# Side-chain preferences of a nanobody at a cupin surface

The site addressed here, on a cupin domain-containing protein from Burkholderiales, mixes hydrophobic and charged side chains across a patch of strands and loops. A binder has to cover leucine and valine while accommodating nearby glutamates and a lysine, which are costly to strip of water without a polar partner. All structures are modelled, and every effect on binding is a computed judgement of the modelled interface rather than a measurement.

Target sequence: MAQKHLEPGTKMNLSPLGIALGAARTTAVVKGRQLEVVRIVLLAGKRMKEHHVPGEMTVHCLEGCIEFQTPQTLHVLEPGDFVHLEAAAPHALHALKDSSALVTIVIGSV

Starting nanobody (VHH): QVQLVESGGGLVQAEGSLRLSCLVSGDIDDIGVLGWYRQAPGKQREFVARITTTDIINYADSVRGRFTISKDNSKKTLYLQMGSLQPEDTAVYYCRLIYRDDYWGQGTQVTVSS

Folding the sequences together gives this model.
């Protein structure tokens, strides 16, 4: 199956996957020089264990419900909820329902 | 087969207190995220308080310090102790369970008179 990244200057629809979510996988949407955008898919009960990335990141819940652990607290992310993390901030995820979220990660020097 | 039934609503004077209960019944071995939401006439349903799967508690800013959420796992019951009630707290209060799906109660009316 071919991976397609969004070409600069073009659009892609990133609405909730809805009924397609159960068969979907985590996919990279943008792989630029300075940032990466990924749609993550976590089905109900799935976890991403505590980890961090070197750069700043954001998480935008598109559908479902995700418990999002930071050092300060445990957030419950619902559709539309948005979190910003500083570089190297530890975080973990636990999907309470079939979920997808859009993750943006800074990867390049500016 | 999961059902949530709220109780404890009613009419109360400003600065008064109420305690809401939500009984979770049905064939469920785990209680996911339990919470309270409210909806005033003509407004969208809004978050009030929740208890996460790791027992972390979140409150909406509008109720922090006045409301206390708690649960009793042996009784499968969620509580909301509401103090210092104001007319702006008037709403239908809903219990919500998130465990693979969303489950909502029927709601209980809270009316705060001035």
């Amino acid at each position: 199956m071919a991976q397609k990244h969004l070409e600069p200057g073009t659009k892609m629809n990133l609405s909730p996957l809805g009924i397609a979510l159960g068969a979907a996988r985590t996919t990279a949407v943008v792989k630029g020089r300075q940032l990466e955008v990924v749609r993550i898919v976590l089905l109900a009960g799935k976890r991403m264990k505590e980890h961090h990335v070197p750069g700043e990141m954001t998480v935008h819940c598109l559908e479902g419900c995700i418990e999002f652990q930071t050092p300060q607290t445990l957030h419950v992310l619902e559709p539309g909820d948005f979190v910003h993390l500083e570089a190297a901030a530890p975080h973990a995820l636990h999907a309470l329902k079939d979920s997808s979220a859009l993750v943006t990660i800074v990867i390049g020097s500016v | 087969q999961v059902q949530l039934v709220e109780s404890g609503g009613g009419l109360v004077q400003a600065e008064g207190s109420l305690r809401l209960s939500c009984l979770v019944s049905g064939d469920i071995d785990d209680i996911g995220v339990l919470g309270w939401y409210r909806q005033a006439p003509g407004k969208q349903r809004e978050f009030v308080a929740r208890i996460t799967t790791t027992d972390i508690i979140n409150y909406a800013d509008s109720v922090r310090g006045r409301f206390t959420i708690s649960k009793d796992n042996s009784k499968k019951t969620l509580y909301l102790q509401m103090g210092s009630l104001q007319p702006e707290d008037t709403a239908v209060y809903y219990c919500r369970l998130i465990y693979r799906d969303d489950y909502w109660g029927q709601g209980t009316q809270v009316t705060v008179s001035s």

Residues are numbered sequentially along each chain, not by an antibody scheme. Each variant is built on and compared with the reference, meaning the best design so far, and substitutions are always in the binder.

## CDR loop contacts around target Glu67 and Leu96

The first variant combines Val33 to Phe with Arg100 to Tyr, and predicted affinity falls sharply. In the reference, Val33 in CDR1 rests against target Glu67, Val76 and Leu96, while Arg100 in CDR3 lies on target Ala44 and forms a backbone-to-backbone hydrogen bond with Leu96. The variant cannot be placed reliably on the target. Either aromatic ring may be a poor fit, and their effects cannot be separated.

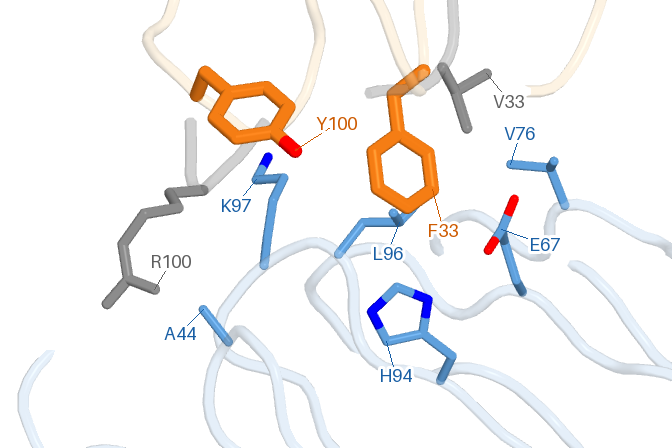
Val33 to Phe and Arg100 to Tyr, laid onto the reference pose near target Ala44, Glu67, Val76 and Leu96, with old side chains gray, new ones orange and target residues blue. These views use one predicted model apiece and draw its polar contacts as dashes; a bond that most other predictions lack is treated as absent in the text.

Thr53 to His, alone, also brings a large fall in predicted affinity. This CDR2 threonine sits against target Glu67 and hydrogen-bonds to it through both backbone and side chain. With histidine, no dependable binding mode emerges. A small hydroxyl group suits a carboxylate at close range, and an imidazole ring probably needs too much room.

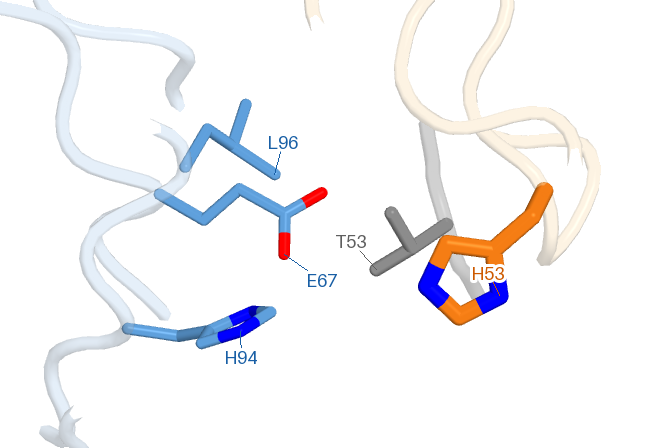
Thr53 to His, with target Glu67, His94 and Leu96.

Ile98 to Val with Asp101 to Ser, both in CDR3, leaves predicted affinity about level. Valine keeps the isoleucine's contacts with target Cys65, Leu96 and Lys97, suggesting that a slightly shorter branched side chain can cover this patch. Binder residue 101 stays at the fringe near target Lys97. Neither substitution is kept.

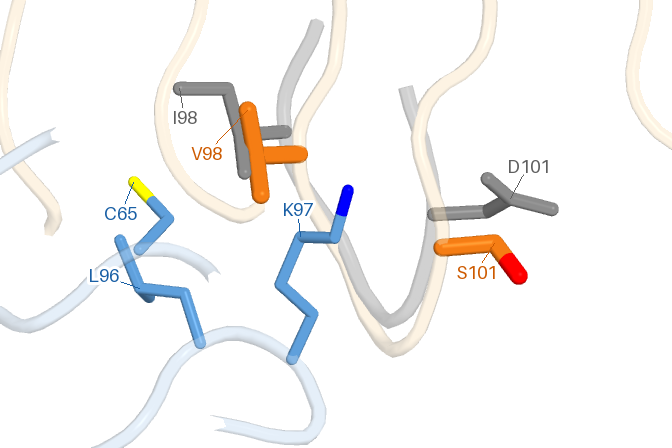
Ile98 to Val and Asp101 to Ser, with target Cys65, Leu96 and Lys97.

## The surface from target Glu78 to Leu74

With Arg96 to Glu, predicted affinity falls steeply. The binder's arginine, in CDR3, forms a salt bridge with target Glu78, whereas the variant has no credible placement. Reversing the charge removes that pairing and would put two carboxylates close together, a likely cause of the loss.

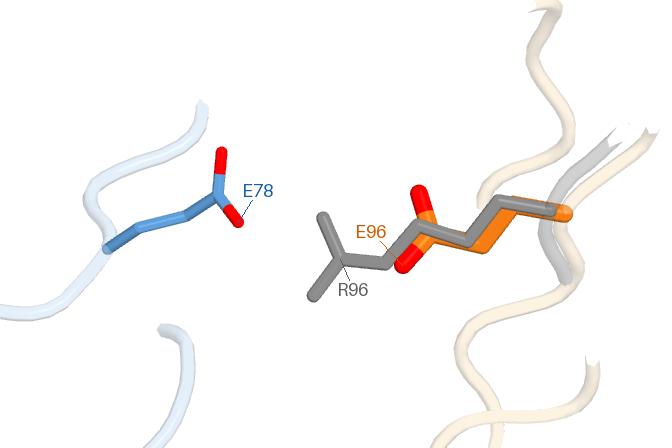
Arg96 to Glu, with target Glu78.

Asp29 to Glu together with Thr54 to Gln makes no appreciable difference to predicted affinity. Binder residue 29 in CDR1 has no persistent target contact in either form, and Gln54 in CDR2 leans on target Leu74 as the threonine does. The interface gains nothing evident, and the reference stands.

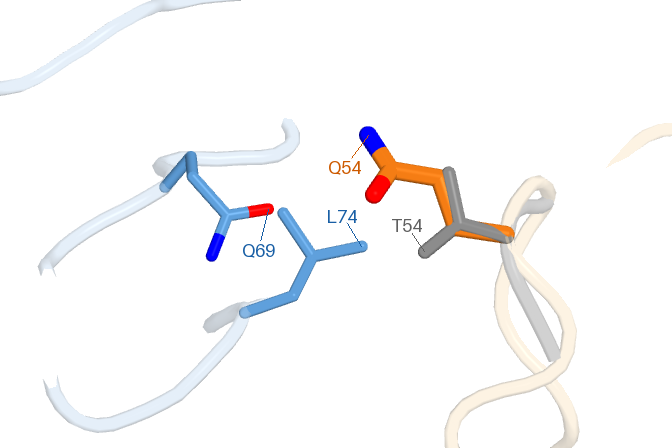
Thr54 to Gln, with target Gln69 and Leu74.

Pairing Ile56 to Asn with Tyr99 to Leu again holds predicted affinity steady. Asn56 in CDR2 still lies against target Leu74, and residue 99 in CDR3 only grazes target Leu96, now with Lys97 as well. Elsewhere, binder Asn58 gains a hydrogen bond to the Leu74 backbone and binder Arg100 a salt bridge with target Asp98. However, binder Thr54 leaves Leu74, binder Ile98 leaves Lys97, and Arg100 loses its backbone bond to Leu96. These shifts may cancel, and the pair is not adopted.

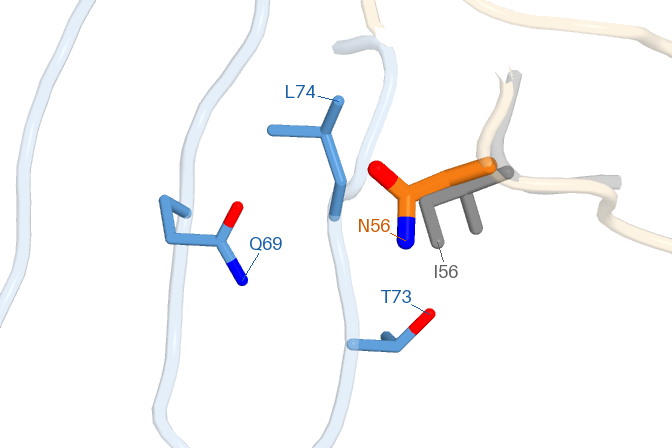
Ile56 to Asn, with target Gln69, Thr73 and Leu74.

Thr53 to Ser with Asn58 to Gln raises predicted affinity. Serine keeps the hydrogen bonds to target Glu67 while giving up the threonine's close packing. Asn58 in CDR2 only skims target Thr73, Leu74 and Val76, but the longer glutamine hydrogen-bonds to the Leu74 backbone, plausibly because its amide reaches further. The gain comes despite binder Val33 losing contact with Glu67, Thr54 easing away from Leu74, and Arg50 losing a salt bridge with target Glu78. Both substitutions enter the new reference.

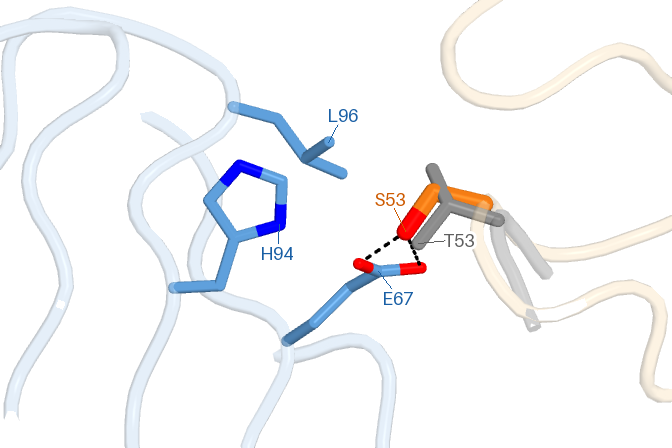
Thr53 to Ser, with target Glu67, His94 and Leu96.

## CDR3 and the CDR2 rim

Arg96 to Tyr with Tyr99 to Gln produces a large fall in predicted affinity. The reference has the salt bridge from binder Arg96 to target Glu78 and only a glancing contact from Tyr99 to target Leu96, while the variant finds no reliable pose. Tyrosine cannot supply a positive charge, which makes position 96 the likelier cause, although the pair does not isolate it.

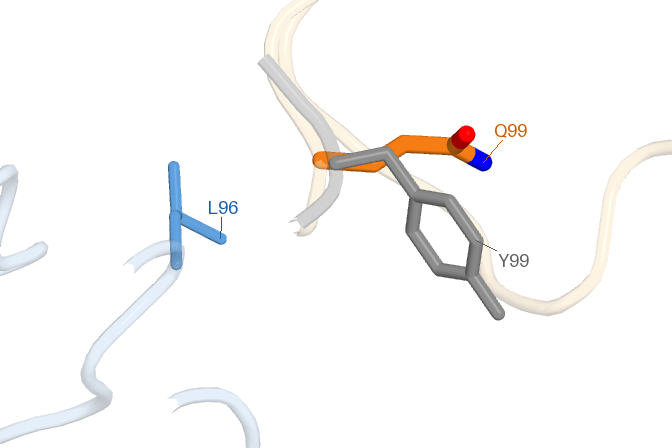
Tyr99 to Gln, with target Leu96.

When Arg96 to Tyr is combined with Tyr99 to Val instead, predicted affinity again falls far below the reference. The placement is once more too uncertain to describe contacts. A polar and a nonpolar residue at binder position 99 thus give the same result, pointing to the shared loss of the arginine opposite target Glu78.

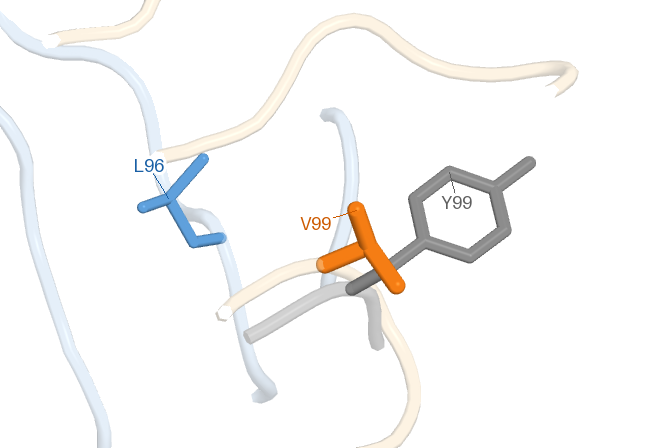
Tyr99 to Val, with target Leu96.

Predicted affinity falls with Ile56 to Thr and Tyr99 to Arg. The isoleucine covers target Leu74, but threonine makes no lasting target contact. Arg99 brushes target Leu96 and Lys97, bringing like charges near each other. Lost cover of Leu74 or repulsion could each contribute. Polarity at binder position 56 is not a sufficient explanation, since asparagine retains the contact in the earlier variant.

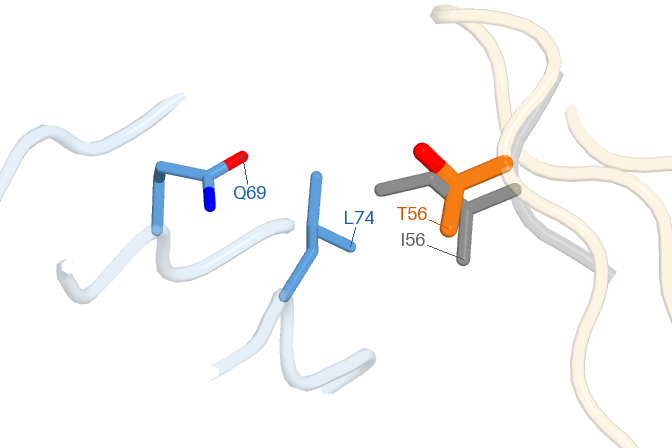
Ile56 to Thr, with target Gln69 and Leu74.

For Thr54 to Ser with Asp101 to Ser, predicted affinity rises. Before and after, binder residue 54 is in marginal contact with target Glu67 and Leu74, and residue 101 with target Lys97, so the contacts do not explain the gain. Ser101 also appears in an earlier neutral pair, but neither substitution is tested alone. Both are carried forward in the new reference.

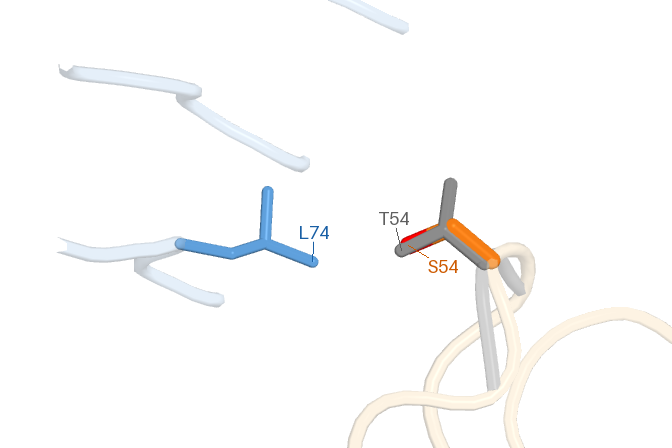
Thr54 to Ser, with target Leu74.

Ser54 to Asn with Arg96 to Met lowers predicted affinity greatly. Asn54 gains a hydrogen bond to target Gln69, and binder Val33 regains contact with target Glu67. Met96, however, has no stable target contact, and the salt bridge with Glu78 is gone. Methionine is long and flexible like arginine but uncharged, so the result is consistent with a need for the charged group itself.

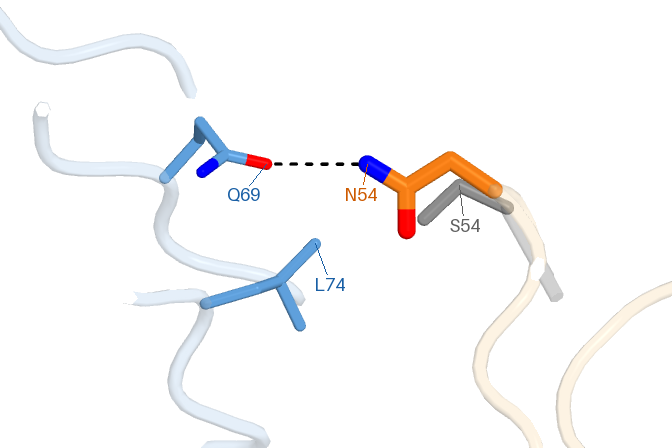
Ser54 to Asn, with target Gln69 and Leu74.

Tested alone, Tyr99 to Gln lowers predicted affinity. Glutamine lightly touches target Leu96 and Lys97, where tyrosine lightly touches Leu96, a difference too small to account for the result. A large hydrophobic residue here may help to shape CDR3, which would fit the tolerance of leucine earlier. The fall is smaller than when this substitution accompanies Arg96 to Tyr, further implicating position 96 in that variant.

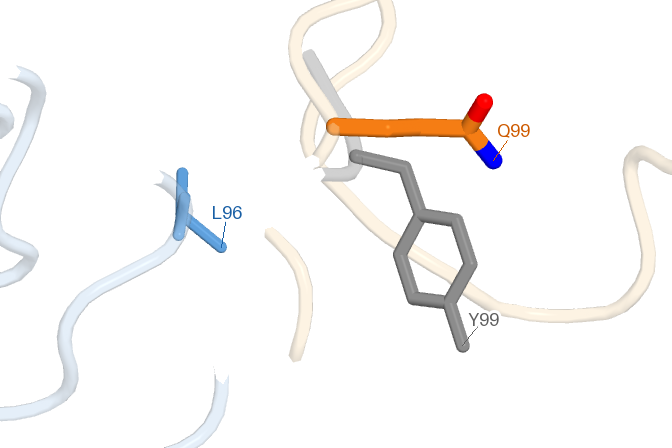
Tyr99 to Gln, with target Leu96.

## CDR2 and CDR1 beside target Glu67 and Val76

Ser53 to Phe with Ser101 to Ala sends predicted affinity sharply down. Ser53 hydrogen-bonds to target Glu67 and Ser101 is peripheral, near target Lys97, but the variant has no trustworthy pose. Phenylalanine removes the hydroxyl and adds a ring where histidine is also poorly tolerated. It is the more probable cause, though a contribution from Ala101 is not excluded.

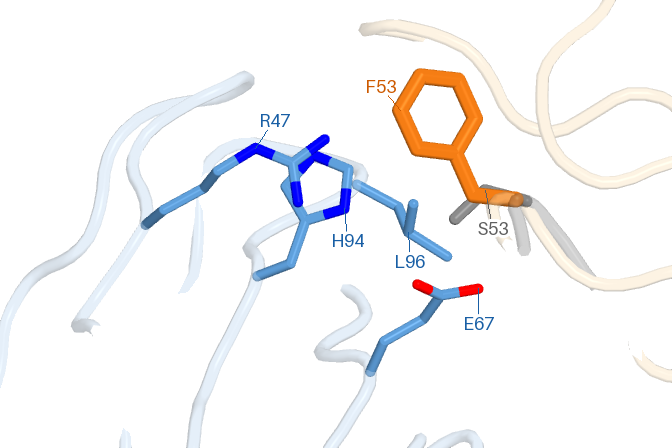
Ser53 to Phe, with target Arg47, Glu67, His94 and Leu96.

Returning Ser53 to Thr leaves predicted affinity essentially unchanged. Threonine preserves the hydrogen bonds to target Glu67 and adds packing against Glu67 and His94, with no evident benefit, so serine stays. Their equivalence suggests that the earlier gain from Ser53 with Gln58 owes more to the glutamine, although the reference has since changed.

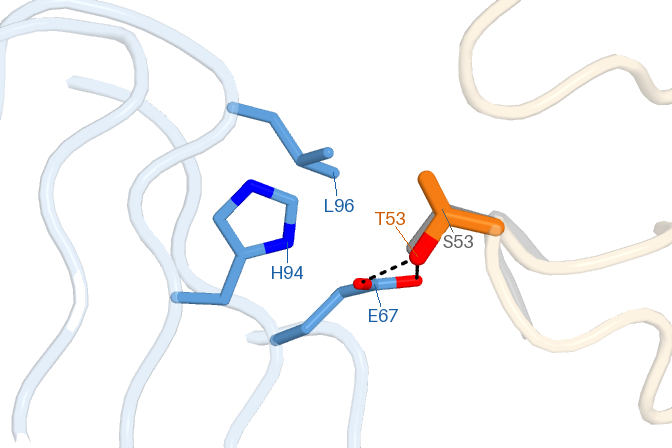
Ser53 to Thr, with target Glu67, His94 and Leu96.

Val33 to Leu raises predicted affinity. In the reference, the valine rests only on target Leu96, whereas leucine spans Leu96 and Val76. The extra reach probably buries more hydrophobic surface without the rigid bulk of the phenylalanine tried earlier. The substitution is retained.

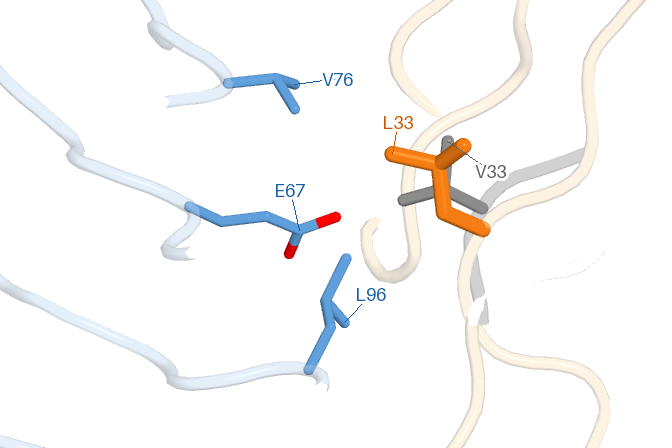
Val33 to Leu, with target Glu67, Val76 and Leu96.

## The assembled interface

The Leu33 variant is the best design overall, with a confidently modelled interface and a predicted affinity far above that of the starting nanobody. It carries Val33 to Leu, Thr53 to Ser, Thr54 to Ser, Asn58 to Gln and Asp101 to Ser.

Final nanobody: QVQLVESGGGLVQAEGSLRLSCLVSGDIDDIGLLGWYRQAPGKQREFVARITSSDIIQYADSVRGRFTISKDNSKKTLYLQMGSLQPEDTAVYYCRLIYRSDYWGQGTQVTVSS

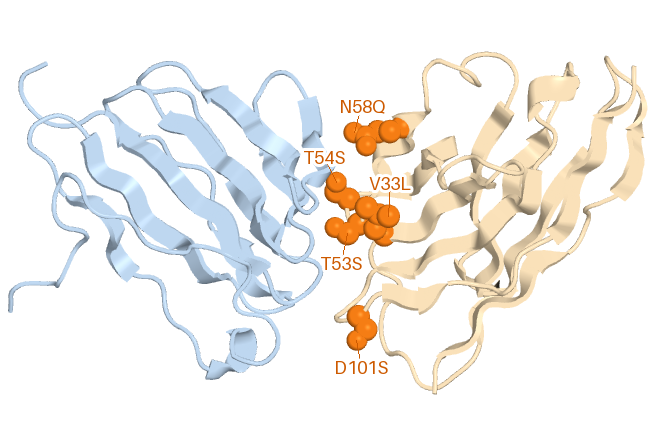
The whole final complex, with the target pale blue, the binder pale orange and the side chains that differ from the start as orange spheres.

The predictions favor a binder that gives each target glutamate a suitable partner. Glu78 calls for arginine at binder position 96, since every variant replacing it fares far worse. Glu67 calls for a small hydroxyl residue, serine or threonine, at position 53, and in the final model Ser53 also hydrogen-bonds to target His94.

On the hydrophobic surface, the predictions favor branched aliphatic side chains: leucine at binder position 33 over target Val76 and Leu96, and isoleucine or valine at 98 against target Cys65, Leu96 and Lys97. Binder Thr52 and Ile56 cover target Leu74, whose backbone takes a hydrogen bond from Gln58. Binder Arg50 on target Val76, Arg100 on Ala44 and the Leu96 backbone, and Asp102 paired with Lys97 complete the interface, though none is varied alone. The serines at binder positions 54 and 101 are favored as a pair, for reasons that remain unclear.

The predictions argue against an acidic or neutral residue at binder position 96, a ring at 53, and glutamine in place of Tyr99. Phe33 with Tyr100, and Thr56 with Arg99, are disfavored as combinations.